# Side-chain swaps in a nanobody against a bacterial polysaccharide biosynthesis protein

The target was a bacterial polysaccharide biosynthesis protein, or possibly one domain of it.

Target sequence: MLQGSTILVTGGTGSFGNTFVPMTLEKYNPKKIIIFSPDEMKQWEMAKKFKDDKRVRFFIGDVRDKERLYRALDGVDYVVHAAATKIVPTAEYNPFECIKTNINGAMNLIDACIDKKVKGVVALSTDK

Starting nanobody, numbered sequentially along the chain: QVQLQESGGGLVQAGGSLRLSCTTSGFTSSIFLVSWFRQAPGEEREFVGAITRRRGYTDYADSVKGRFTISRDNAKNTFYLQMNSLKTEDTAVYYCAAKDPDRYWSLRPDFMDYWGQGTQVTVSS

In silico complex, binder last:
């Protein structure tokens, strides 16, 4: 099922993505894995790690940007959704903005996956 | 269309320095990163280093770390390769290449969207 497929991982520069990507490359030999995330520095570090693997691609974007998702999802078979704003227990924490960000991102992703005919989506729970 | 033009190549003595420029034009907002490559006669293109346009993150090949520095001047749409402590093995045609942020990217040369025509650097002993 995953062999020969195109997989996109939202939030793919985090700890999950850094484990998931090399494991999936080894176990399933997908056609492509696309790391979709907003953090240029983390993508840079990950790109250096995988510069010899032609199956690994990167796309700078934020799930809150629906148009960016549409661009990234063209030809994608499966999506692993790992982009979420953590709830942070600090005095400067704004829980309503955290909830809005997570919901808006998920809604954008669902809409884009339906329109781009993505075959399957797996969403991860928020914090570890 | 993005266009790239290298300049600043020439003949230099071993141990010397040289600064290459890569001037970009066209839709320069379509540049996410610039990479420098070099090619000696009969050899494949070799990665030298890269810099991202907005944040200025850099990476270098092991063979040039500590001797070469990449920088950019976004106001002039120009990227620089400062080459210090040059060696005869640095002799090559040097190319700049660029990557479009609206496409998938990686650091592999086969993913670069635009290429310059190259500038010759010759290091004599």

All structures and effects on binding below came from computation, and none was measured.

## 1. Positions 32 and 111

The first mutant swapped F to Y at binder positions 32 and 111. F32, in CDR1, had rested against target E40 and I60, and F111, in CDR3, against target R57. Versus the starting design, the mutant was predicted to bind worse.

Y111 added a hydrogen bond to R57, but Y32 lost E40, and binder Y57 lost target W44. These losses may have outweighed the new bond. The starting design remained the parent sequence.

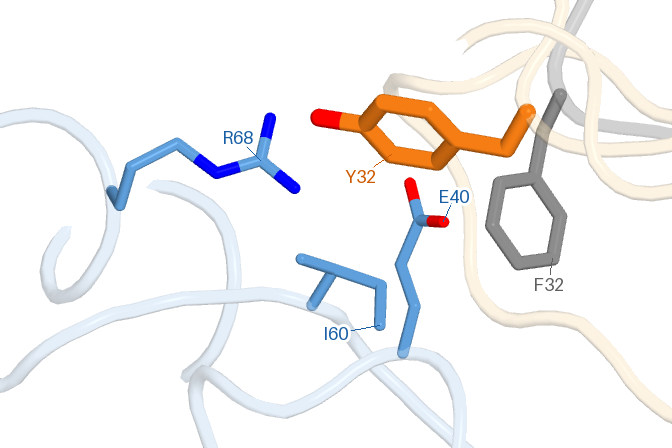
F to Y at position 32, with the old side chain in gray, the new one in orange, and target E40, I60 and R68 in blue. Each close-up shows one of several predicted models, with close polar atoms joined by dashes; the text counts only contacts that most of the models share.

## 2. Positions 55 and 110

The swaps were R to G at position 55 in CDR2 and D to E at position 110 in CDR3. R55 had lain against target E40, while D110 had no lasting target contact. Under these swaps, the predicted affinity moved upward.

G55 hydrogen-bonded to E40 through its backbone, and E110 only grazed target K54. Glycine's flexibility may have let the main chain approach the carboxylate, although neither swap was tested alone. Both entered the parent sequence.

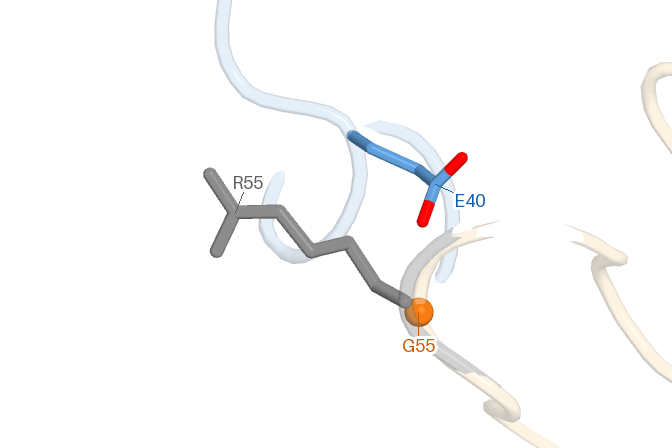
R to G at position 55, beside target E40.

## 3. Position 50

This mutant swapped A to M at position 50 in CDR2, where the alanine had only just reached target W44. As far as predicted binding went, the swap was detrimental.

M50 settled against W44, but binder T52 lost that ring, and binder G55 and Y57 lost their hold on target E40. The longer side chain probably displaced its CDR2 neighbours. Alanine was retained.

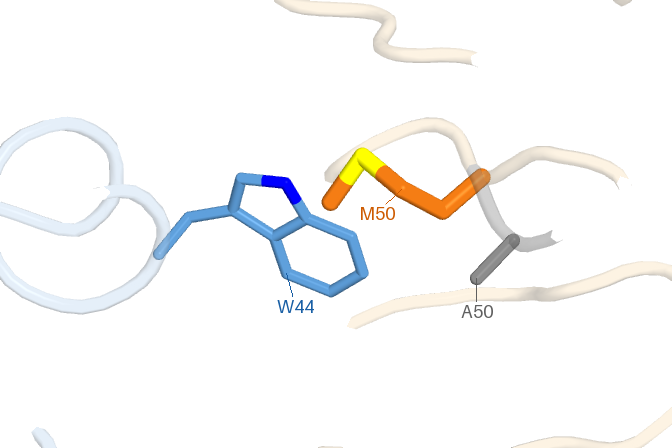
A to M at position 50, beside target W44.

## 4. Positions 100, 103 and 108

Three CDR3 swaps came together: D to G at position 100, R to F at position 103 and R to Y at position 108. D100 had no stable target contact, and R103 had skimmed target F58 and F59. R108 had touched target K51 and K54 and hydrogen-bonded to the backbone of K51 and D52. The combination made modelled binding weaker.

G100 and F103 gained no contacts. Y108 kept only K54, and binder L107 lost target A47 and K48. A new salt bridge from binder E110 to K54 apparently did not compensate, and the mutant was dropped.

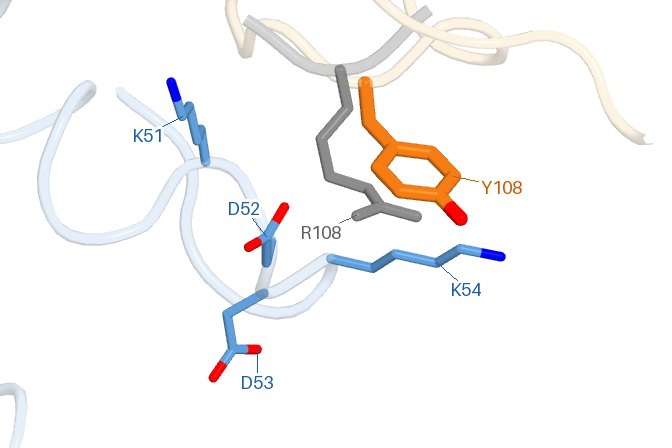
R to Y at position 108, with target K51, D52, D53 and K54.

## 5. Positions 50, 54 and 55

CDR2 received A to L at position 50, R to S at position 54 and G to P at position 55. A50 had brushed target W44 and R54 target E40, to which the G55 backbone was hydrogen-bonded. Much weaker binding was computed for this mutant.

L50 contacted W44, but P55 made no lasting contact, and binder T52 and Y57 came away from E40. Proline lacks a backbone NH and stiffens a loop, which may have compounded crowding at position 50. No swap was kept.

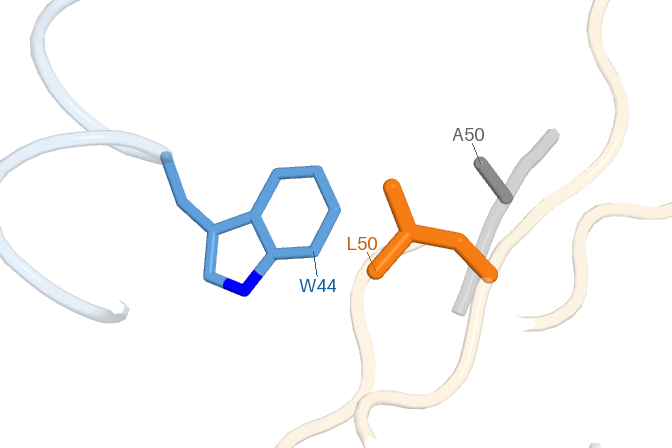
A to L at position 50, beside target W44.

## 6. Positions 55, 105 and 108

The swaps were G to L at position 55, W to S at position 105 and R to K at position 108. G55 had bonded to target E40, and R108 to the backbone of target K51 and D52. W105, in CDR3, had nestled among target Q43, W44, A47 and F58, with hydrogen bonds to Q43 and the F58 backbone. Versus the parent sequence, the mutant was predicted to bind far worse.

It could not be placed reliably on the target and was discarded. Loss of the large indole was a plausible cause, though the other swaps could have contributed.

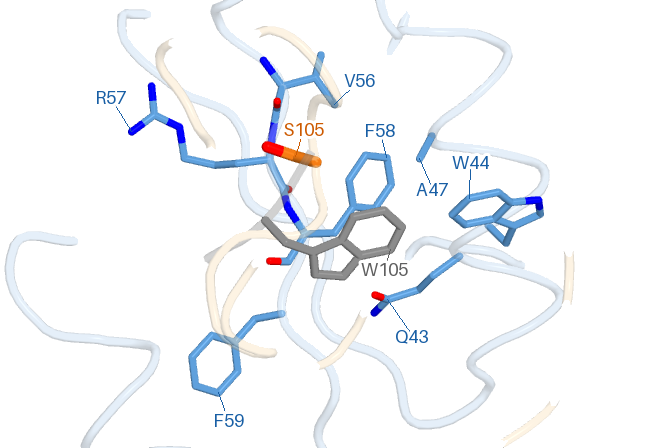
W to S at position 105, overlaid on the parent's pose, with target Q43, W44, A47 and F58 among the residues drawn.

## 7. Positions 104 and 108

This mutant combined Y to I at position 104 with R to N at position 108. Y104, in CDR3, had lain against target I34, R57, F59 and A72 and hydrogen-bonded to the A72 backbone. R108 had engaged target K51, D52 and K54. Under these swaps, the predicted affinity fell steeply.

No trustworthy arrangement of the complex emerged. Isoleucine has neither tyrosine's ring nor its hydroxyl, and asparagine lacks arginine's reach, so either loss may have mattered. The parent sequence stood.

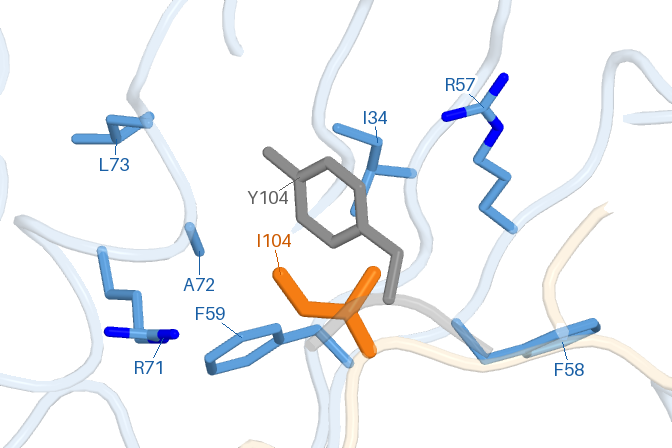
Y to I at position 104, with target residues including I34, R57, F59 and A72.

## 8. Positions 105 and 107

The swaps were W to Y at position 105 and L to S at position 107. W105 had bridged target F58 and the helix bearing Q43, W44 and A47, while L107 had covered target W44, A47, K48 and K51. For predicted binding, the pair was detrimental.

The binder shifted. Y105 took over the leucine's former site, both new residues hydrogen-bonded to target D52, and binder F32 lost target E40 and I60. The new polar contacts seemingly could not replace the lost nonpolar surface, and neither swap was kept.

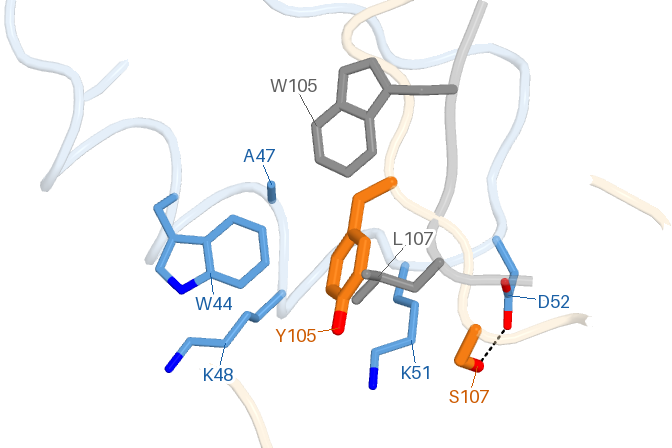
W to Y at position 105 and L to S at position 107, with the old binder overlaid on the new pose beside target W44, A47, K48, K51 and D52.

## 9. Position 105

Here W to Y at position 105 was made alone, replacing the indole that had touched target Q43, W44, A47 and F58. The swap made predicted binding weaker.

Y105 preserved the hydrogen bonds to Q43 and the F58 backbone but no longer lay against the helix. This suggested that the breadth of the indole mattered beyond its hydrogen bonding. Tryptophan stayed.

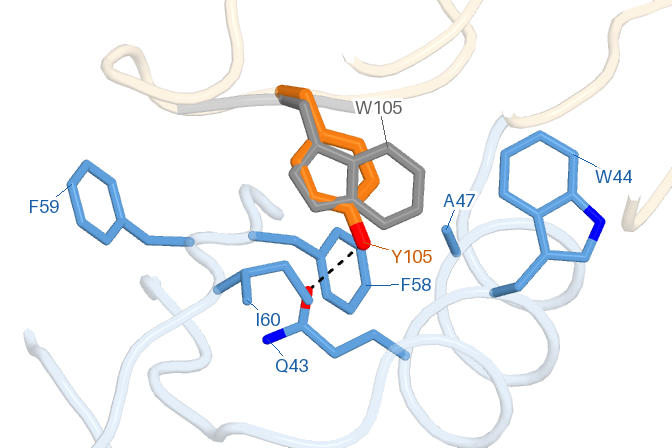
W to Y at position 105, with target Q43, W44, A47, F58, F59 and I60.

## 10. Position 108

This mutant swapped R to D at position 108, reversing the charge of a residue that had contacted target K51, D52 and K54. Weaker binding was computed.

D108 formed a salt bridge with K54 but gave up the hydrogen bonds to the target backbone. Farther away, binder G55 and Y57 lost target E40. Pairing with one lysine was apparently not enough, and the swap was rejected.

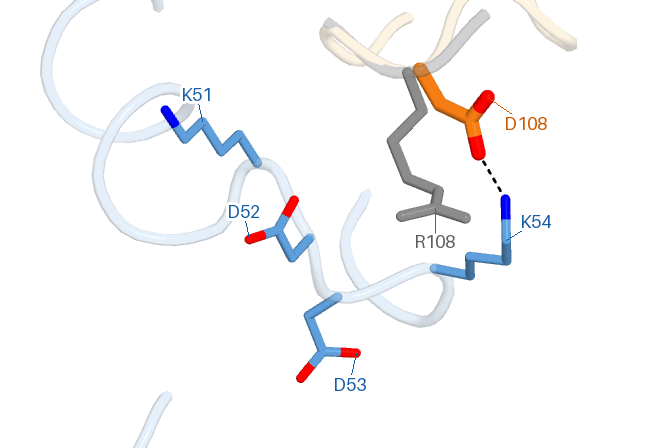
R to D at position 108, with target K51, D52, D53 and K54.

## 11. Positions 100, 101 and 108

The swaps were D to G at position 100, P to S at position 101 and R to Y at position 108. D100 had no persistent target contact, the P101 backbone had hydrogen-bonded to target R68, and R108 had engaged target K51, D52 and K54. Versus the parent sequence, the mutant was predicted to bind better.

S101 kept the R68 bond, and Y108 rested on D52 and K54. Binder T52 gained a hydrogen bond to target E40, and binder Y104 one to the backbone of target D74. Mutant 4 had shared two of these swaps and fared worse, so the difference lay in gaining S101, keeping R103, or both. A more flexible CDR3 may have seated better. All three swaps were carried forward.

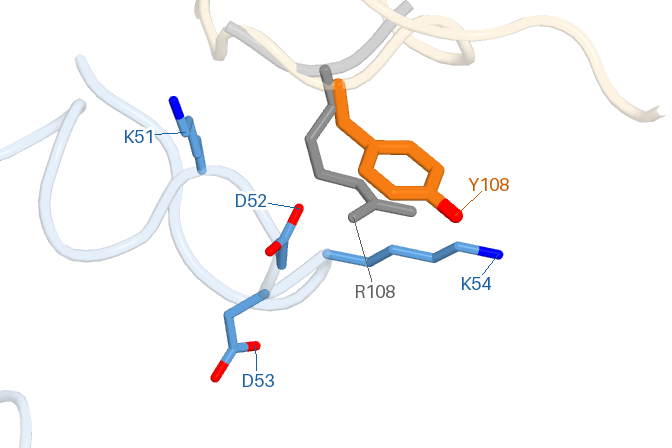
R to Y at position 108, beside target K51, D52, D53 and K54.

## 12. Positions 52 and 105

This mutant paired T to H at position 52 with W to I at position 105. T52, in CDR2, had hydrogen-bonded to target E40 and touched target W44, and W105 had sat between the same helix and target F58. Under these swaps, the computed affinity dropped sharply.

The binder's placement was too uncertain to assign contacts. Histidine may have crowded the helix, and isoleucine probably could not fill the indole's space. Neither was retained.

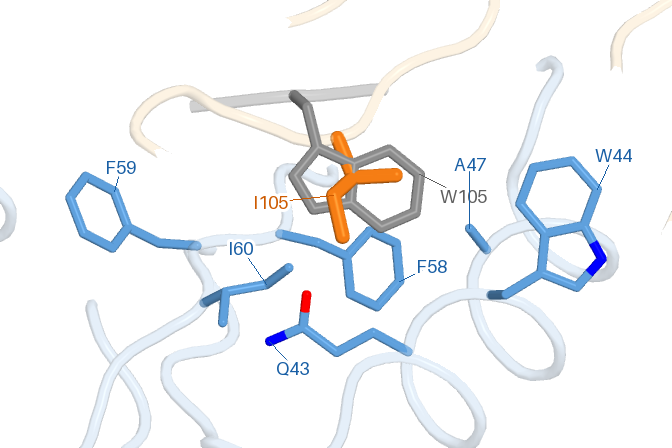
W to I at position 105, with target Q43, W44, A47, F58, F59 and I60.

## 13. Position 111

The single swap was F to P at position 111, where the ring had leaned on target K54 and R57. As far as predicted binding went, it was beneficial.

P111 had no lasting target contact, but neighbouring binder E110 gained a salt bridge with R57. The benefit was probably indirect, with proline shaping the loop or clearing room for the glutamate. P111 joined the parent sequence.

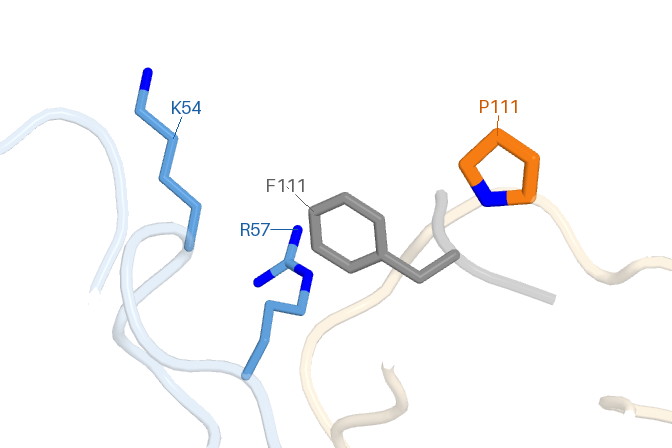
F to P at position 111, with target K54 and R57.

## 14. Positions 57 and 106

The swaps were Y to F at position 57 in CDR2 and S to D at position 106 in CDR3. Y57 had covered target E40, M41 and W44, and S106 had lightly touched target V56, R57 and F58. Together they made predicted binding much weaker.

No dependable binding geometry was found, so contacts could not explain the result. A carboxylate confined against the target strand might have been costly, as might the missing hydroxyl. The mutant was set aside.

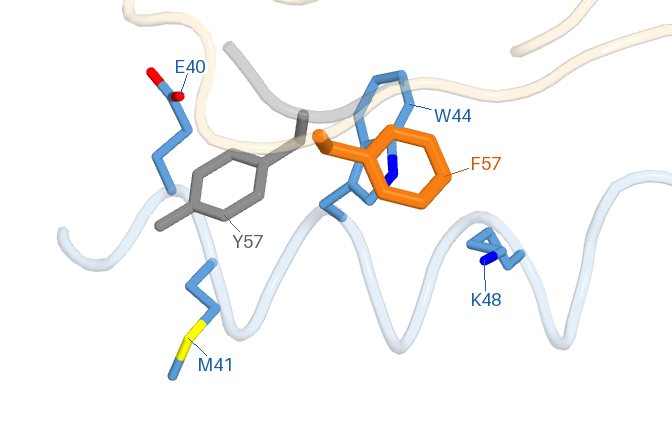
Y to F at position 57, overlaid on the parent's pose, with target E40, M41, W44 and K48.

## 15. Positions 105 and 107

This mutant combined W to Y at position 105 with L to Y at position 107. Both old residues had touched target W44 and A47, with W105 also reaching Q43 and F58, and L107 reaching K48 and K51. Far weaker binding was computed.

Y107 occupied the tryptophan's former site, including the bond to Q43, while Y105 lay against target F58 and I60. Binder F32 lost target E40 and I60, and binder D59 lost its salt bridge with K51. Refilling the site this way seemingly disturbed its surroundings, and the parent sequence was kept.

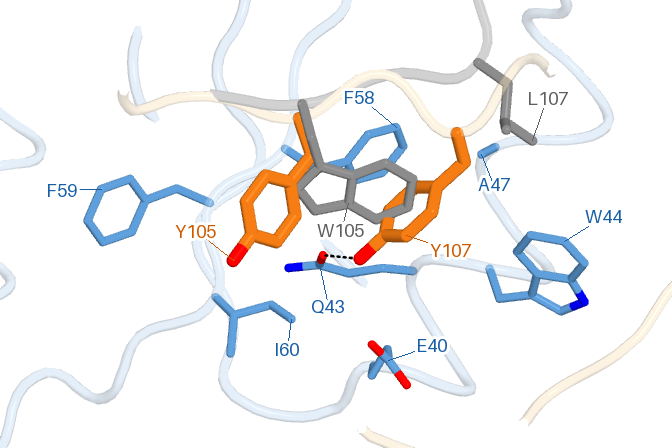
W to Y at position 105 and L to Y at position 107, with target residues including Q43, W44, A47, F58 and I60.

## 16. Position 101

The swap was S to D at position 101, whose backbone had hydrogen-bonded to target R68. Versus the parent sequence, the mutant was predicted to bind about equally well.

D101 made the same bond and added no salt bridge, consistent with a contact that needed only the main chain. Serine was retained.

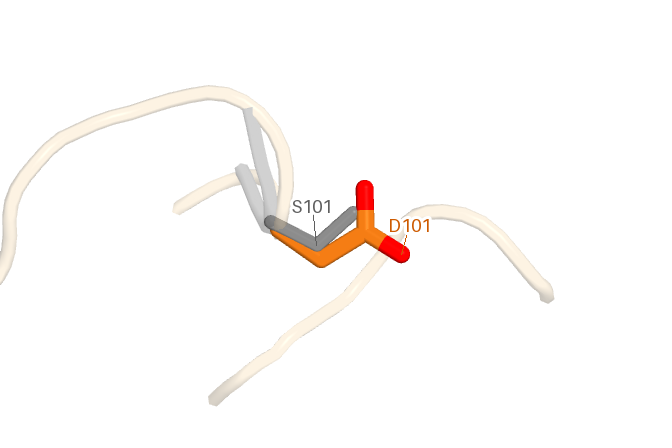
S to D at position 101, with no target residue near enough to be drawn.

## 17. Position 56

This mutant swapped G to N at position 56, a CDR2 residue in marginal contact with target E40. Under this swap, the predicted affinity moved far downward.

N56 likewise only grazed E40. Binder R54 gained a salt bridge with that glutamate, but binder T52 and G55 lost their hydrogen bonds to it. Glycine probably allowed a loop shape that positioned both, and it was kept.

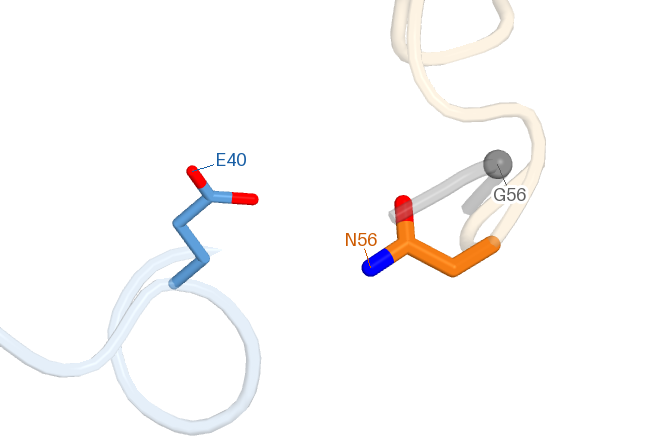
G to N at position 56, beside target E40.

## 18. Positions 57 and 105

The swaps were Y to L at position 57 and W to V at position 105. Y57 had contacted target E40, M41 and W44, and W105 target Q43, W44, A47 and F58. For predicted binding, the pair was severely detrimental.

The complex could not be modelled with confidence. Smaller aliphatic side chains presumably failed to replace the rings flanking W44, though their separate effects were unknown. Neither swap was adopted.

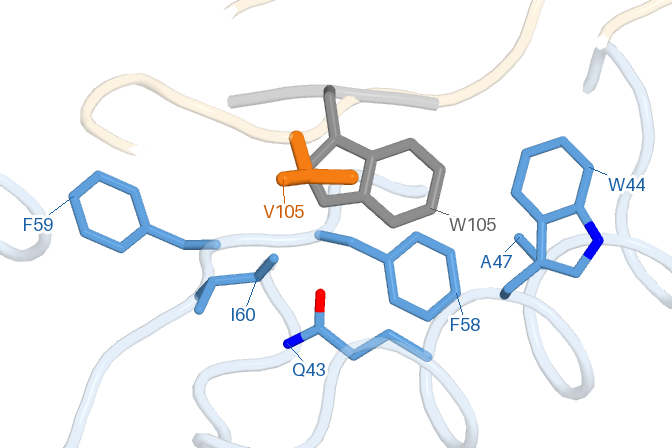
W to V at position 105, with target Q43, W44, A47, F58, F59 and I60.

## Final design and the target's preferences

The best design was mutant 13, which had a confidently modelled interface and was predicted to bind far better than the start. It differed by G55, G100, S101, Y108, E110 and P111.

Final sequence: QVQLQESGGGLVQAGGSLRLSCTTSGFTSSIFLVSWFRQAPGEEREFVGAITRRGGYTDYADSVKGRFTISRDNAKNTFYLQMNSLKTEDTAVYYCAAKGSDRYWSLYPEPMDYWGQGTQVTVSS

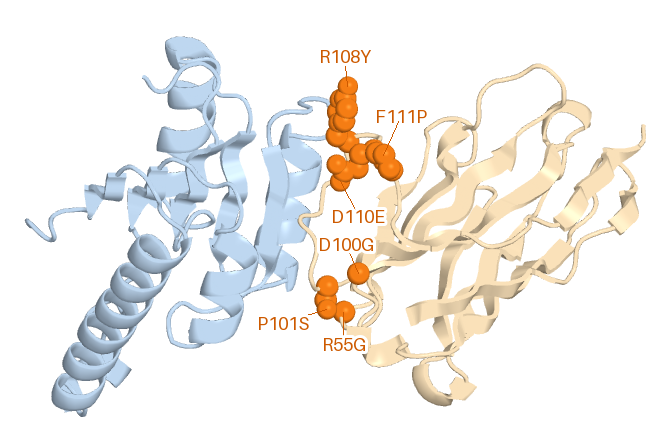
The final complex, with the target in pale blue, the binder in pale orange and the side chains that differ from the start as orange spheres.

The predictions favored large aromatic and nonpolar side chains in CDR3. Binder W105 spanned the target's W44 helix and F58 strand, and even tyrosine fell short there. Binder L107 covered the same helix, and Y104 combined ring contacts around target F59 with hydrogen bonds to the target backbone, although these two were only replaced alongside other residues.

Around target E40 and W44, the predictions favored a compact CDR2, with a small A50, a hydrogen-bonding T52, glycines at 55 and 56 and an aromatic Y57, supported by F32 from CDR1. At the edges, the best design paired binder D59, D102 and E110 with target K51, R71 and R57, respectively. Proline suited position 111, position 101 accepted serine or aspartate, and Y108 was favored only in one combination.

The predictions argued against shrinking W105, adding bulk at positions 50 or 56, and placing aspartate at 108. New contacts did not pay off when they came at the cost of CDR2's hydrogen bonds to target E40.